# Greasy, Charged, Small: Exploring an Antibody's Grip on a WYL Domain

The target is a WYL domain-containing protein from Pseudomonadota, shown here as a sequence that may be only one domain of it. The binder is an antibody Fv, with a heavy chain (HC) and a light chain (LC). Residues are numbered straight along each chain, so they won't match standard antibody schemes.

Target: MTANYNQFRQAILAQRPVAFDYKGHRRLACPHVIGTKNGLEKVLTYQYGGGSSSGLPNGGEWRCLFVSEVFNVEVFDGEWHTGLNHSQPQTCVDEIDVQVTIPVNPNSRWA

Starting binder, HC then LC: VH: EVKLEESGGGLVQPGGSMKLSCAASGFEFSLYKMDWVRQSPEKGLEWVAEIKAAIFKYAIHYAESVKGRFTVSRDDSKSSVYLQMNSLRAEDTGIYYCSGSSLAYWGQGTLVTVSA VL: QVVLTQSPGIMSASPGEKVTITCSASSSLSNMYWFQQKPGTSPKLWIYSISSLMSGVPARFRGSGSGTSYSLTISRMEAEDAATYYCQQRDDSVKTFGGGTKLEIK

Co-folded model of the target and the binder:
Amino acid sequence: MTANYNQFRQAILAQRPVAFDYKGHRRLACPHVIGTKNGLEKVLTYQYGGGSSSGLPNGGEWRCLFVSEVFNVEVFDGEWHTGLNHSQPQTCVDEIDVQVTIPVNPNSRWA
Amino acid sequence: EVKLEESGGGLVQPGGSMKLSCAASGFEFSLYKMDWVRQSPEKGLEWVAEIKAAIFKYAIHYAESVKGRFTVSRDDSKSSVYLQMNSLRAEDTGIYYCSGSSLAYWGQGTLVTVSA
Amino acid sequence: QVVLTQSPGIMSASPGEKVTITCSASSSLSNMYWFQQKPGTSPKLWIYSISSLMSGVPARFRGSGSGTSYSLTISRMEAEDAATYYCQQRDDSVKTFGGGTKLEIK
């Protein structure tokens, strides 16, 4: 378990936002689910600030990230952000290690 | 492309003052902690100061060797970070680097020479 | 402040030799960072979080350690690995570097 994985994990448990680099952009996001899919460490985040190659819609967007590609992780005190549009159960992480407490809702959308 | 360009170095007498500037482009500057690191043949790499992003309330830390003499600041609207150096000593001579993303991005450095 | 002591200060290695550079800390740490610097260039972050290689760092490099004892290992020295290596701690609010290890090719 890498230091980055542990920082995301603790941020999920404490519901604290995270700043980090991913694919050439600094991002502000609230991680919601972390674990593995197909043996790879993955984290589902709600990105509410910073950049990305495809741009960021108003309010934010769910982003499924490879933990191995995350860099320069900083947990900070800020507002917790979560998605407003949930349509399906999340598919970013198959083997969940931790997740925020979110009511089960078959109409919830993760990404 | 990430770019960091230091400026403002030069020759200064002991006890003098100098202000270094670092202009950044190609990344989300206002979201990054910025650092000053210096290097001399005698001491190698020496971390000098950091100034955190606004989400950390611009918190500042200094190396013990420069506390009370150096002041770091930033202007997010200009994507720039500064180092005001006062009461300079010969031991402050070195190449001063601006660095971001927890020392992953580095400029080319600006030489500061403190000599009588 | 945390003092980092690197050993050796200077060393030479022939191509194919295993190289180990050590970094001792004056107090226990939870992480360690390593930088590579070649003459005339800025330092490069090489290894982060004890053992994670930066993108583009050859797989022959390894970082390890815990507590007060950390090391950077090259399994088989290559000419391009000749450089000065610095360790760094970030556990304290005052960041410190080790004194550096100059690695030369024989």

The structures here are computed, and so is every effect: each rests on how favorably a structure prediction model rated the interface, with nothing measured in a lab.

## The site

The antibody is modelled against a mixed surface. One part is a strand region with the target's D21, H25, R26 and L28, where acid, base and grease sit close together. Another is a loop running from V70 to F76, with two exposed aromatics, F71 and F76, and the polar N72 and acidic E74 between them.

In the starting design, HC E28, L31 and Y32 cover the strand. HC I55 and F56 rest against the target's F76, and HC S101 and S102 hydrogen-bond to N72, with S101 also reaching D21. HC A104 and LC L45, Y48 and M54 surround F71. Each design below changes the current lead, meaning the best version so far, which at first is this starting binder.

## HC L31→D / I55→W

Introducing L31→D/I55→W into the binder was predicted to weaken binding to the target severely, so the starting design stayed the current lead. HC L31 had packed against the target's R26 and L28 while its backbone hydrogen-bonded to R26, and HC I55 had packed on F76. The model found no placement it trusted for either new residue. One plausible reason is that aspartate put a charge beside greasy L28, though tryptophan's extra bulk arrived at the same time.

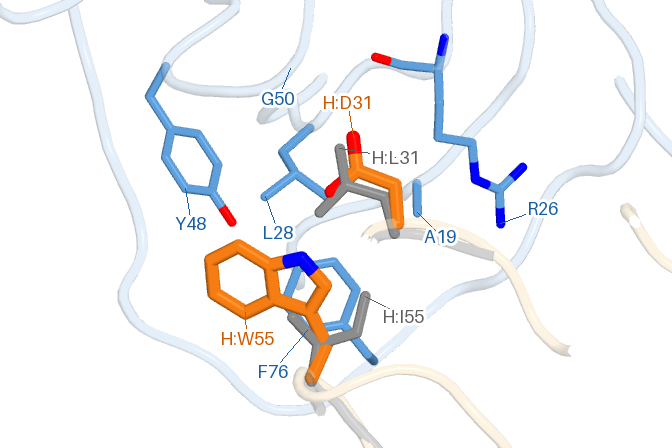
HC I55→W and L31→D, with the old side chains in gray, the new ones in orange and the target's residues, including R26, L28 and F76, in blue. Throughout, dashed lines are the polar contacts of just the one model drawn; some don't hold up in repeat predictions, and the text doesn't count them.

## HC Y32→P / LC Y48→F

Predicted engagement of the target by the Y32→P/Y48→F variant persisted essentially unchanged, and the current lead was kept. HC Y32 had hydrogen-bonded to the target's D21 and packed on D21 and R26; proline only grazed R26. LC Y48 had packed on F71, and phenylalanine did too, adding E69 and V70. The whole pose shifted: HC E28 lost its contacts with R26 and its hydrogen bond to H25, while HC K52 formed a salt bridge with E74. These gains and losses may have roughly cancelled.

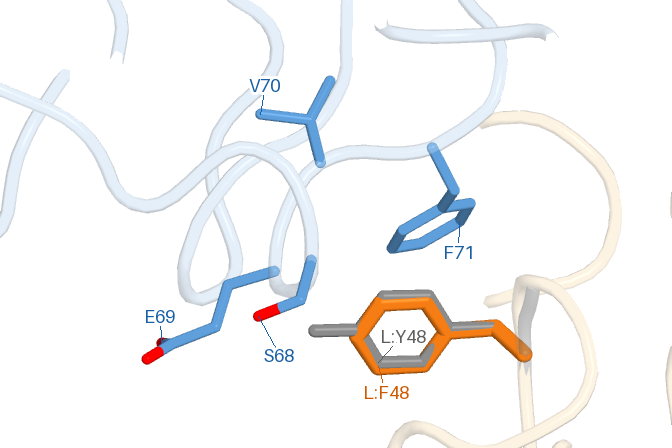
LC Y48→F beside the target's E69, V70 and F71.

## HC Y32→F / I55→F

Had Y32→F/I55→F gone ahead, the current lead would have been by far the better predicted binder, so it stayed in place. Phenylalanine at HC 32 keeps the ring of tyrosine but drops the hydroxyl, and with it the hydrogen bond to the target's D21. At HC 55, a flat aromatic replaced the isoleucine that had packed on F76. Neither residue received a reliable position. The larger ring at HC 55 may have been too bulky for its place beside F76, but the paired change leaves that unproven.

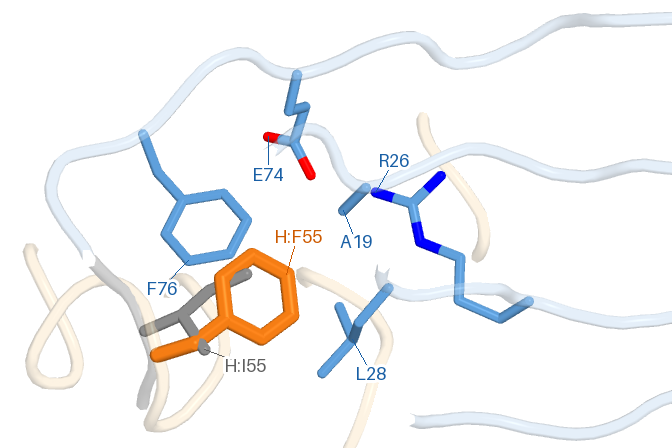
HC I55→F near the target's L28, E74 and F76.

## HC E28→S / L31→Q

With E28→S/L31→Q, the predicted affinity of the binder for the target fell steeply, and the current lead was unchanged. HC E28 had been a busy residue, hydrogen-bonding to the target's H25 and to the backbone of R26 while packing on both. HC L31 had covered R26 and L28. The model could not settle where serine or glutamine would sit. Serine is short and uncharged, so it probably made a poor stand-in for an acid next to basic R26.

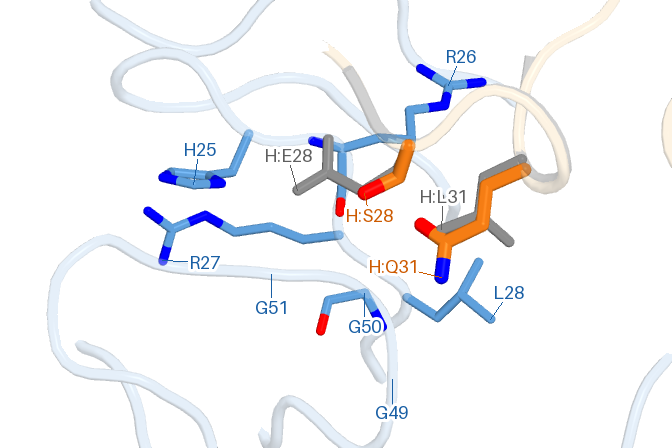
HC L31→Q and E28→S near the target's H25, R26 and L28.

## HC I55→L / F56→L

I55→L/F56→L was annotated as affinity-reducing by prediction, a plain loss, and the current lead held. Both positions face the loop around the target's F76: HC I55 packed on F76 itself, and HC F56 on E74, V75 and F76. Leucine is greasy like the residues it replaced, yet neither leucine was placed with confidence. The contacts don't explain why such a mild pair should cost binding.

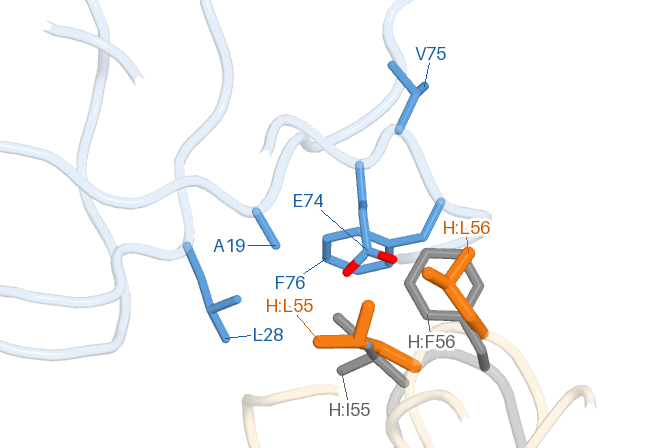
HC F56→L and I55→L around the target's E74, V75 and F76.

## HC F56→Y / S101→Q

Introducing F56→Y/S101→Q was predicted to weaken binding to the target by a large margin, and the current lead carried on. Tyrosine added a hydroxyl to the ring that had packed on the target's E74, V75 and F76. At HC 101, the long glutamine replaced a small serine that had hydrogen-bonded to D21 and N72. No dependable pose emerged for either. Glutamine can still hydrogen-bond, so its size is a likelier problem than its polarity.

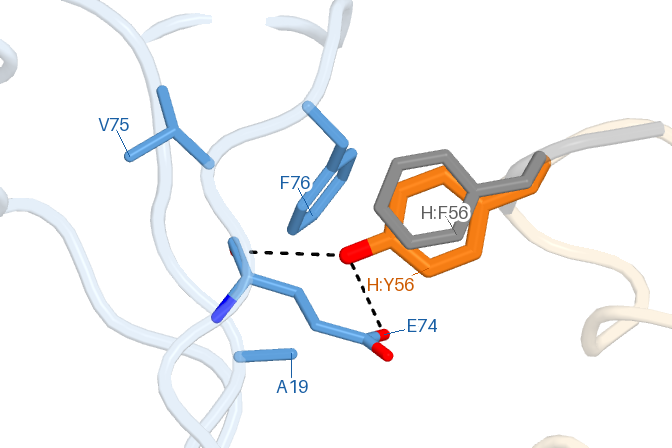
HC F56→Y near the target's E74, V75 and F76.

## HC F56→L / LC N31→D

Predicted engagement of the target by the F56→L/N31→D variant intensified, a plain improvement, and this design became the current lead. HC L56 kept its packing on the target's E74 and F76 but gave up V75. LC residue 31 grazed A3 both before and after. Elsewhere, HC K52 gained a salt bridge with E74 and LC S49 a hydrogen bond to N4, while HC E28 lost its contacts with R26 and its hydrogen bond to H25. The new salt bridge may have helped, but the two mutations can't be credited separately.

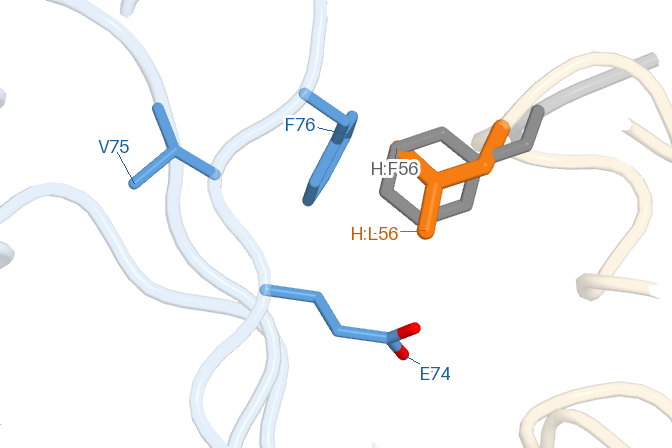
HC F56→L against the target's E74, V75 and F76.

## HC Y32→H / LC S30→P

If Y32→H/S30→P had gone ahead, the current lead would have been matched, by prediction, as a binder of the target; it was retained. HC Y32 had been packing on the target's D21 and R26, and histidine kept only R26. LC S30 had merely brushed A3, and proline made no lasting contact. HC E28 regained packing on R26 and HC L31 packed on L28, which may have made up for the thinner contact at HC 32.

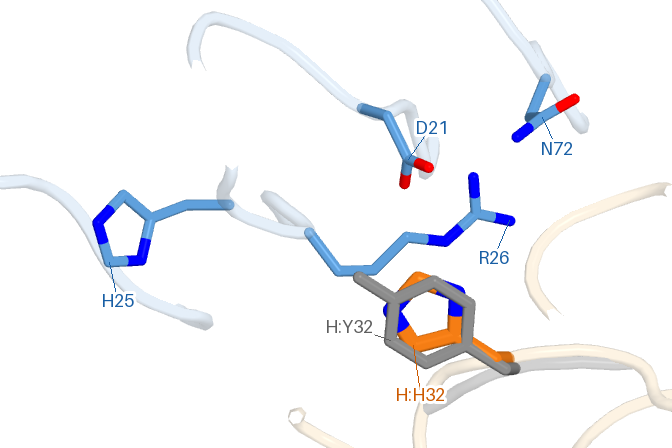
HC Y32→H near the target's D21, H25 and R26.

## HC A54→E / S102→A

With A54→E/S102→A, the predicted affinity of the binder for the target rose, a plain gain, and the design became the current lead. HC residue 54 had no lasting contact with the target as alanine or as glutamate. HC A102 packed on N72 just as serine had. The salt bridge between HC K52 and the target's E74 disappeared, so the contacts don't explain the improvement.

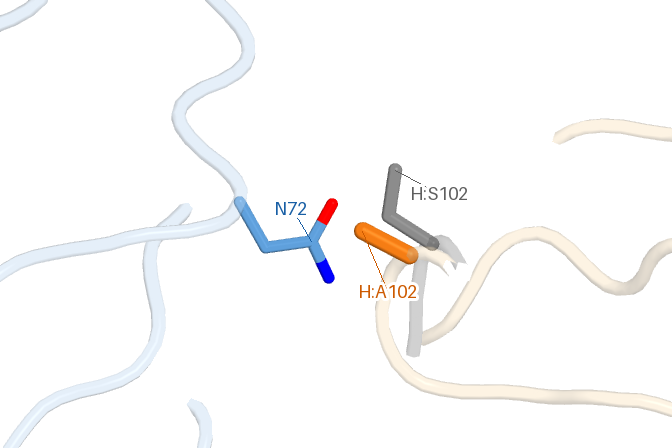
HC S102→A beside the target's N72.

## HC I55→L / LC R90→Q

I55→L/R90→Q was annotated as affinity-enhancing by prediction, again a plain gain, and it was carried forward as the current lead. HC L55 packed on the target's F76 as isoleucine had, now next to the leucine already at HC 56. LC residue 90 touched nothing steadily before or after. Leucine and isoleucine are similar in size and greasiness, which fits the preserved contact but not the size of the gain.

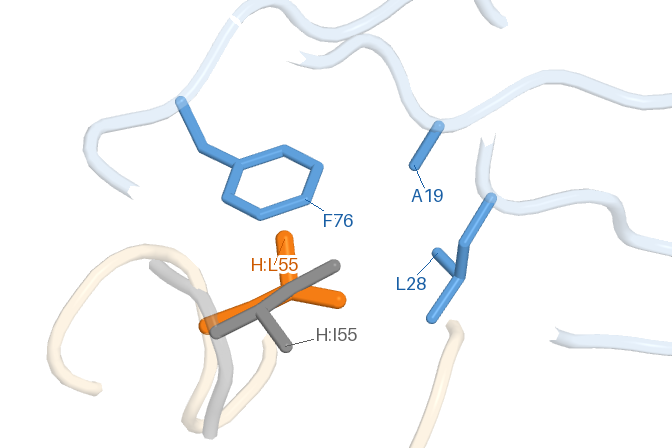
HC I55→L near the target's A19, L28 and F76.

## HC L103→F / LC S30→A

Introducing L103→F/S30→A was predicted to leave binding to the target about the same, so the current lead stayed. HC residue 103 had no firm contact with the target in either form, and LC residue 30 only skimmed A3 in both. Positions this loosely engaged probably have little direct say in binding.

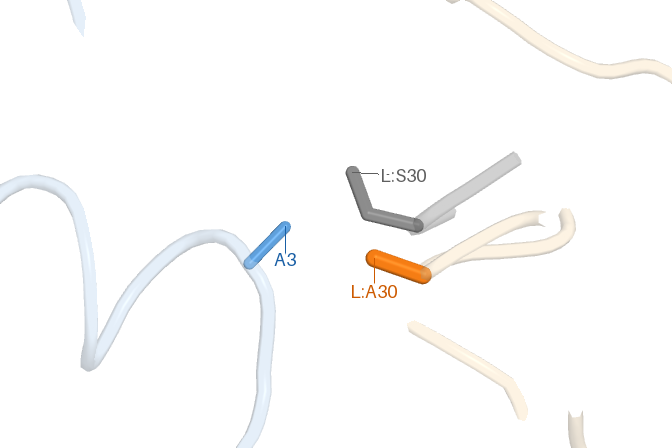
LC S30→A near the target's A3.

## HC Y32→K / LC Y48→R

Predicted engagement of the target by the Y32→K/Y48→R variant waned drastically, and the current lead was kept. HC Y32 had hydrogen-bonded to the target's D21 and packed on D21 and R26. LC Y48 had packed on F71 and hydrogen-bonded to the backbone of S68. Neither replacement could be placed with any assurance. Lysine brought positive charge close to R26, a likely source of repulsion, although the arginine on the light chain may have done as much harm.

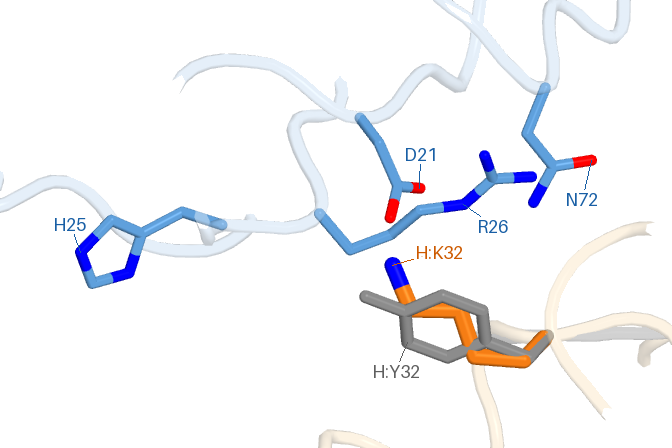
HC Y32→K near the target's D21, H25 and R26.

## HC E28→T / A102→T

Had E28→T/A102→T gone ahead, the current lead would have been the better predicted binder by a plain margin, so nothing was carried forward. HC E28 had only skimmed the target's R26, G50 and G51, and threonine lost even that. HC T102 kept the packing on N72 and added a hydrogen bond to it, while the HC K52 salt bridge with E74 returned. Those gains make the loss hard to explain from contacts.

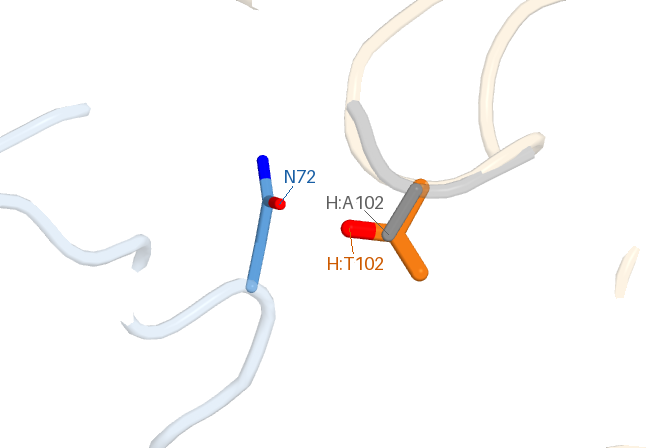
HC A102→T beside the target's N72.

## HC S101→F / LC S52→T

With S101→F/S52→T, the predicted affinity of the binder for the target dropped heavily, and the current lead remained. HC S101 had hydrogen-bonded to the target's D21, and LC S52 to the backbone of S68. Both new residues lacked a trustworthy pose. Phenylalanine is far larger than serine and its side chain can't hydrogen-bond, a doubly awkward swap beside D21.

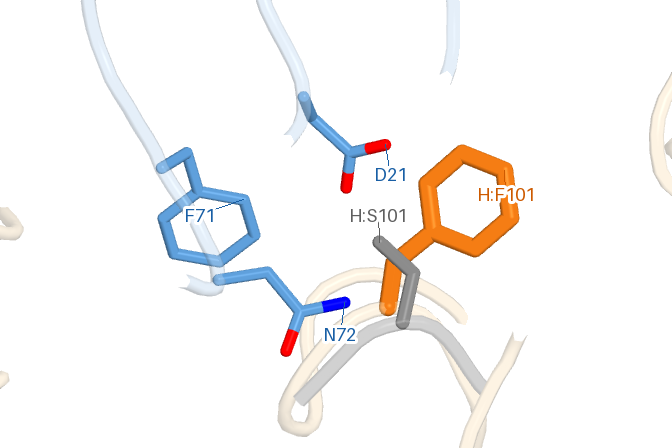
HC S101→F near the target's D21, F71 and N72.

## HC S101→Y / LC D31→L

S101→Y/D31→L was annotated as affinity-reducing by prediction, a plain loss, and the current lead stood. The binder took up a different pose. HC Y101 packed on and hydrogen-bonded to the target's N72, but the serine's bond to D21 was gone. LC D31 had packed on A3; leucine moved to N6 and Q10. Tyrosine's bulk may have forced the shift, though LC D31→L could have contributed.

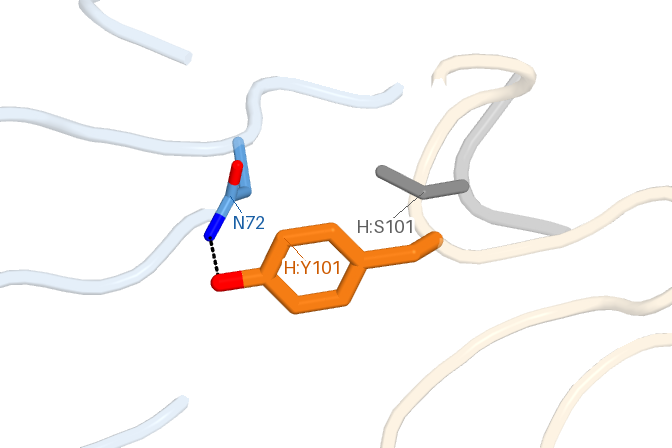
HC S101→Y beside the target's N72.

## The final design

The overall best is the design that gained HC I55→L/LC R90→Q, on top of HC F56→L, A54→E and S102→A and LC N31→D. It was predicted to bind far better than the starting design, with moderate confidence in its interface.

Final binder, HC then LC: VH: EVKLEESGGGLVQPGGSMKLSCAASGFEFSLYKMDWVRQSPEKGLEWVAEIKAELLKYAIHYAESVKGRFTVSRDDSKSSVYLQMNSLRAEDTGIYYCSGSALAYWGQGTLVTVSA VL: QVVLTQSPGIMSASPGEKVTITCSASSSLSDMYWFQQKPGTSPKLWIYSISSLMSGVPARFRGSGSGTSYSLTISRMEAEDAATYYCQQQDDSVKTFGGGTKLEIK

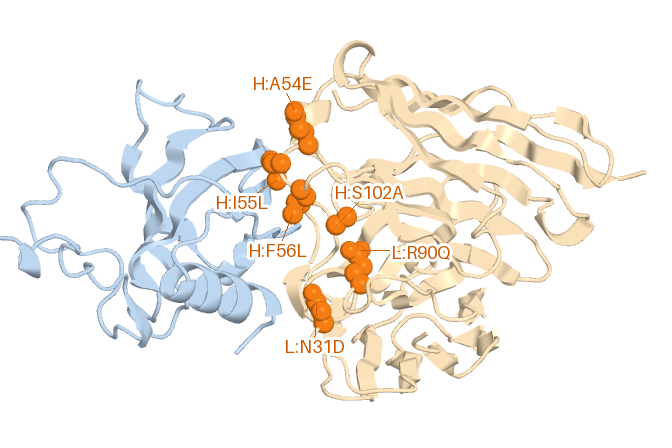
The whole final complex, with the target in pale blue, the binder in pale orange and the side chains that differ from the start as orange spheres.

## What this target wants from a binder

Around the target's F76, the predictions favor compact, greasy side chains at HC 55 and 56. Leucine at both is in the final design, yet the same pair lost ground in the starting background, so context matters. Designs with phenylalanine or tryptophan at HC 55 fell far behind, always alongside another mutation.

Beside D21, HC 101 seems to need a small, polar residue. Serine hydrogen-bonds there, and every design with glutamine, phenylalanine or tyrosine was predicted to be worse. Next to it, HC A102 packs adequately on N72, and an added hydrogen bond brought no visible benefit.

Over R26 and L28, leucine at HC 31 is the safer choice, since both designs with a polar or charged replacement failed badly. HC 32 tolerated proline and histidine, but lysine is best avoided near R26. Glutamate at HC 28 is worth keeping, with less certainty, because its contacts came and went.

On the light chain, an aromatic at 48 suits F71, and arginine there is a risk. Aspartate at LC 31 near A3 and serine at LC 52 near S68 belong to the best design, but neither was tested alone. Until mutations are separated and binding is measured, these remain preferences of the predictions.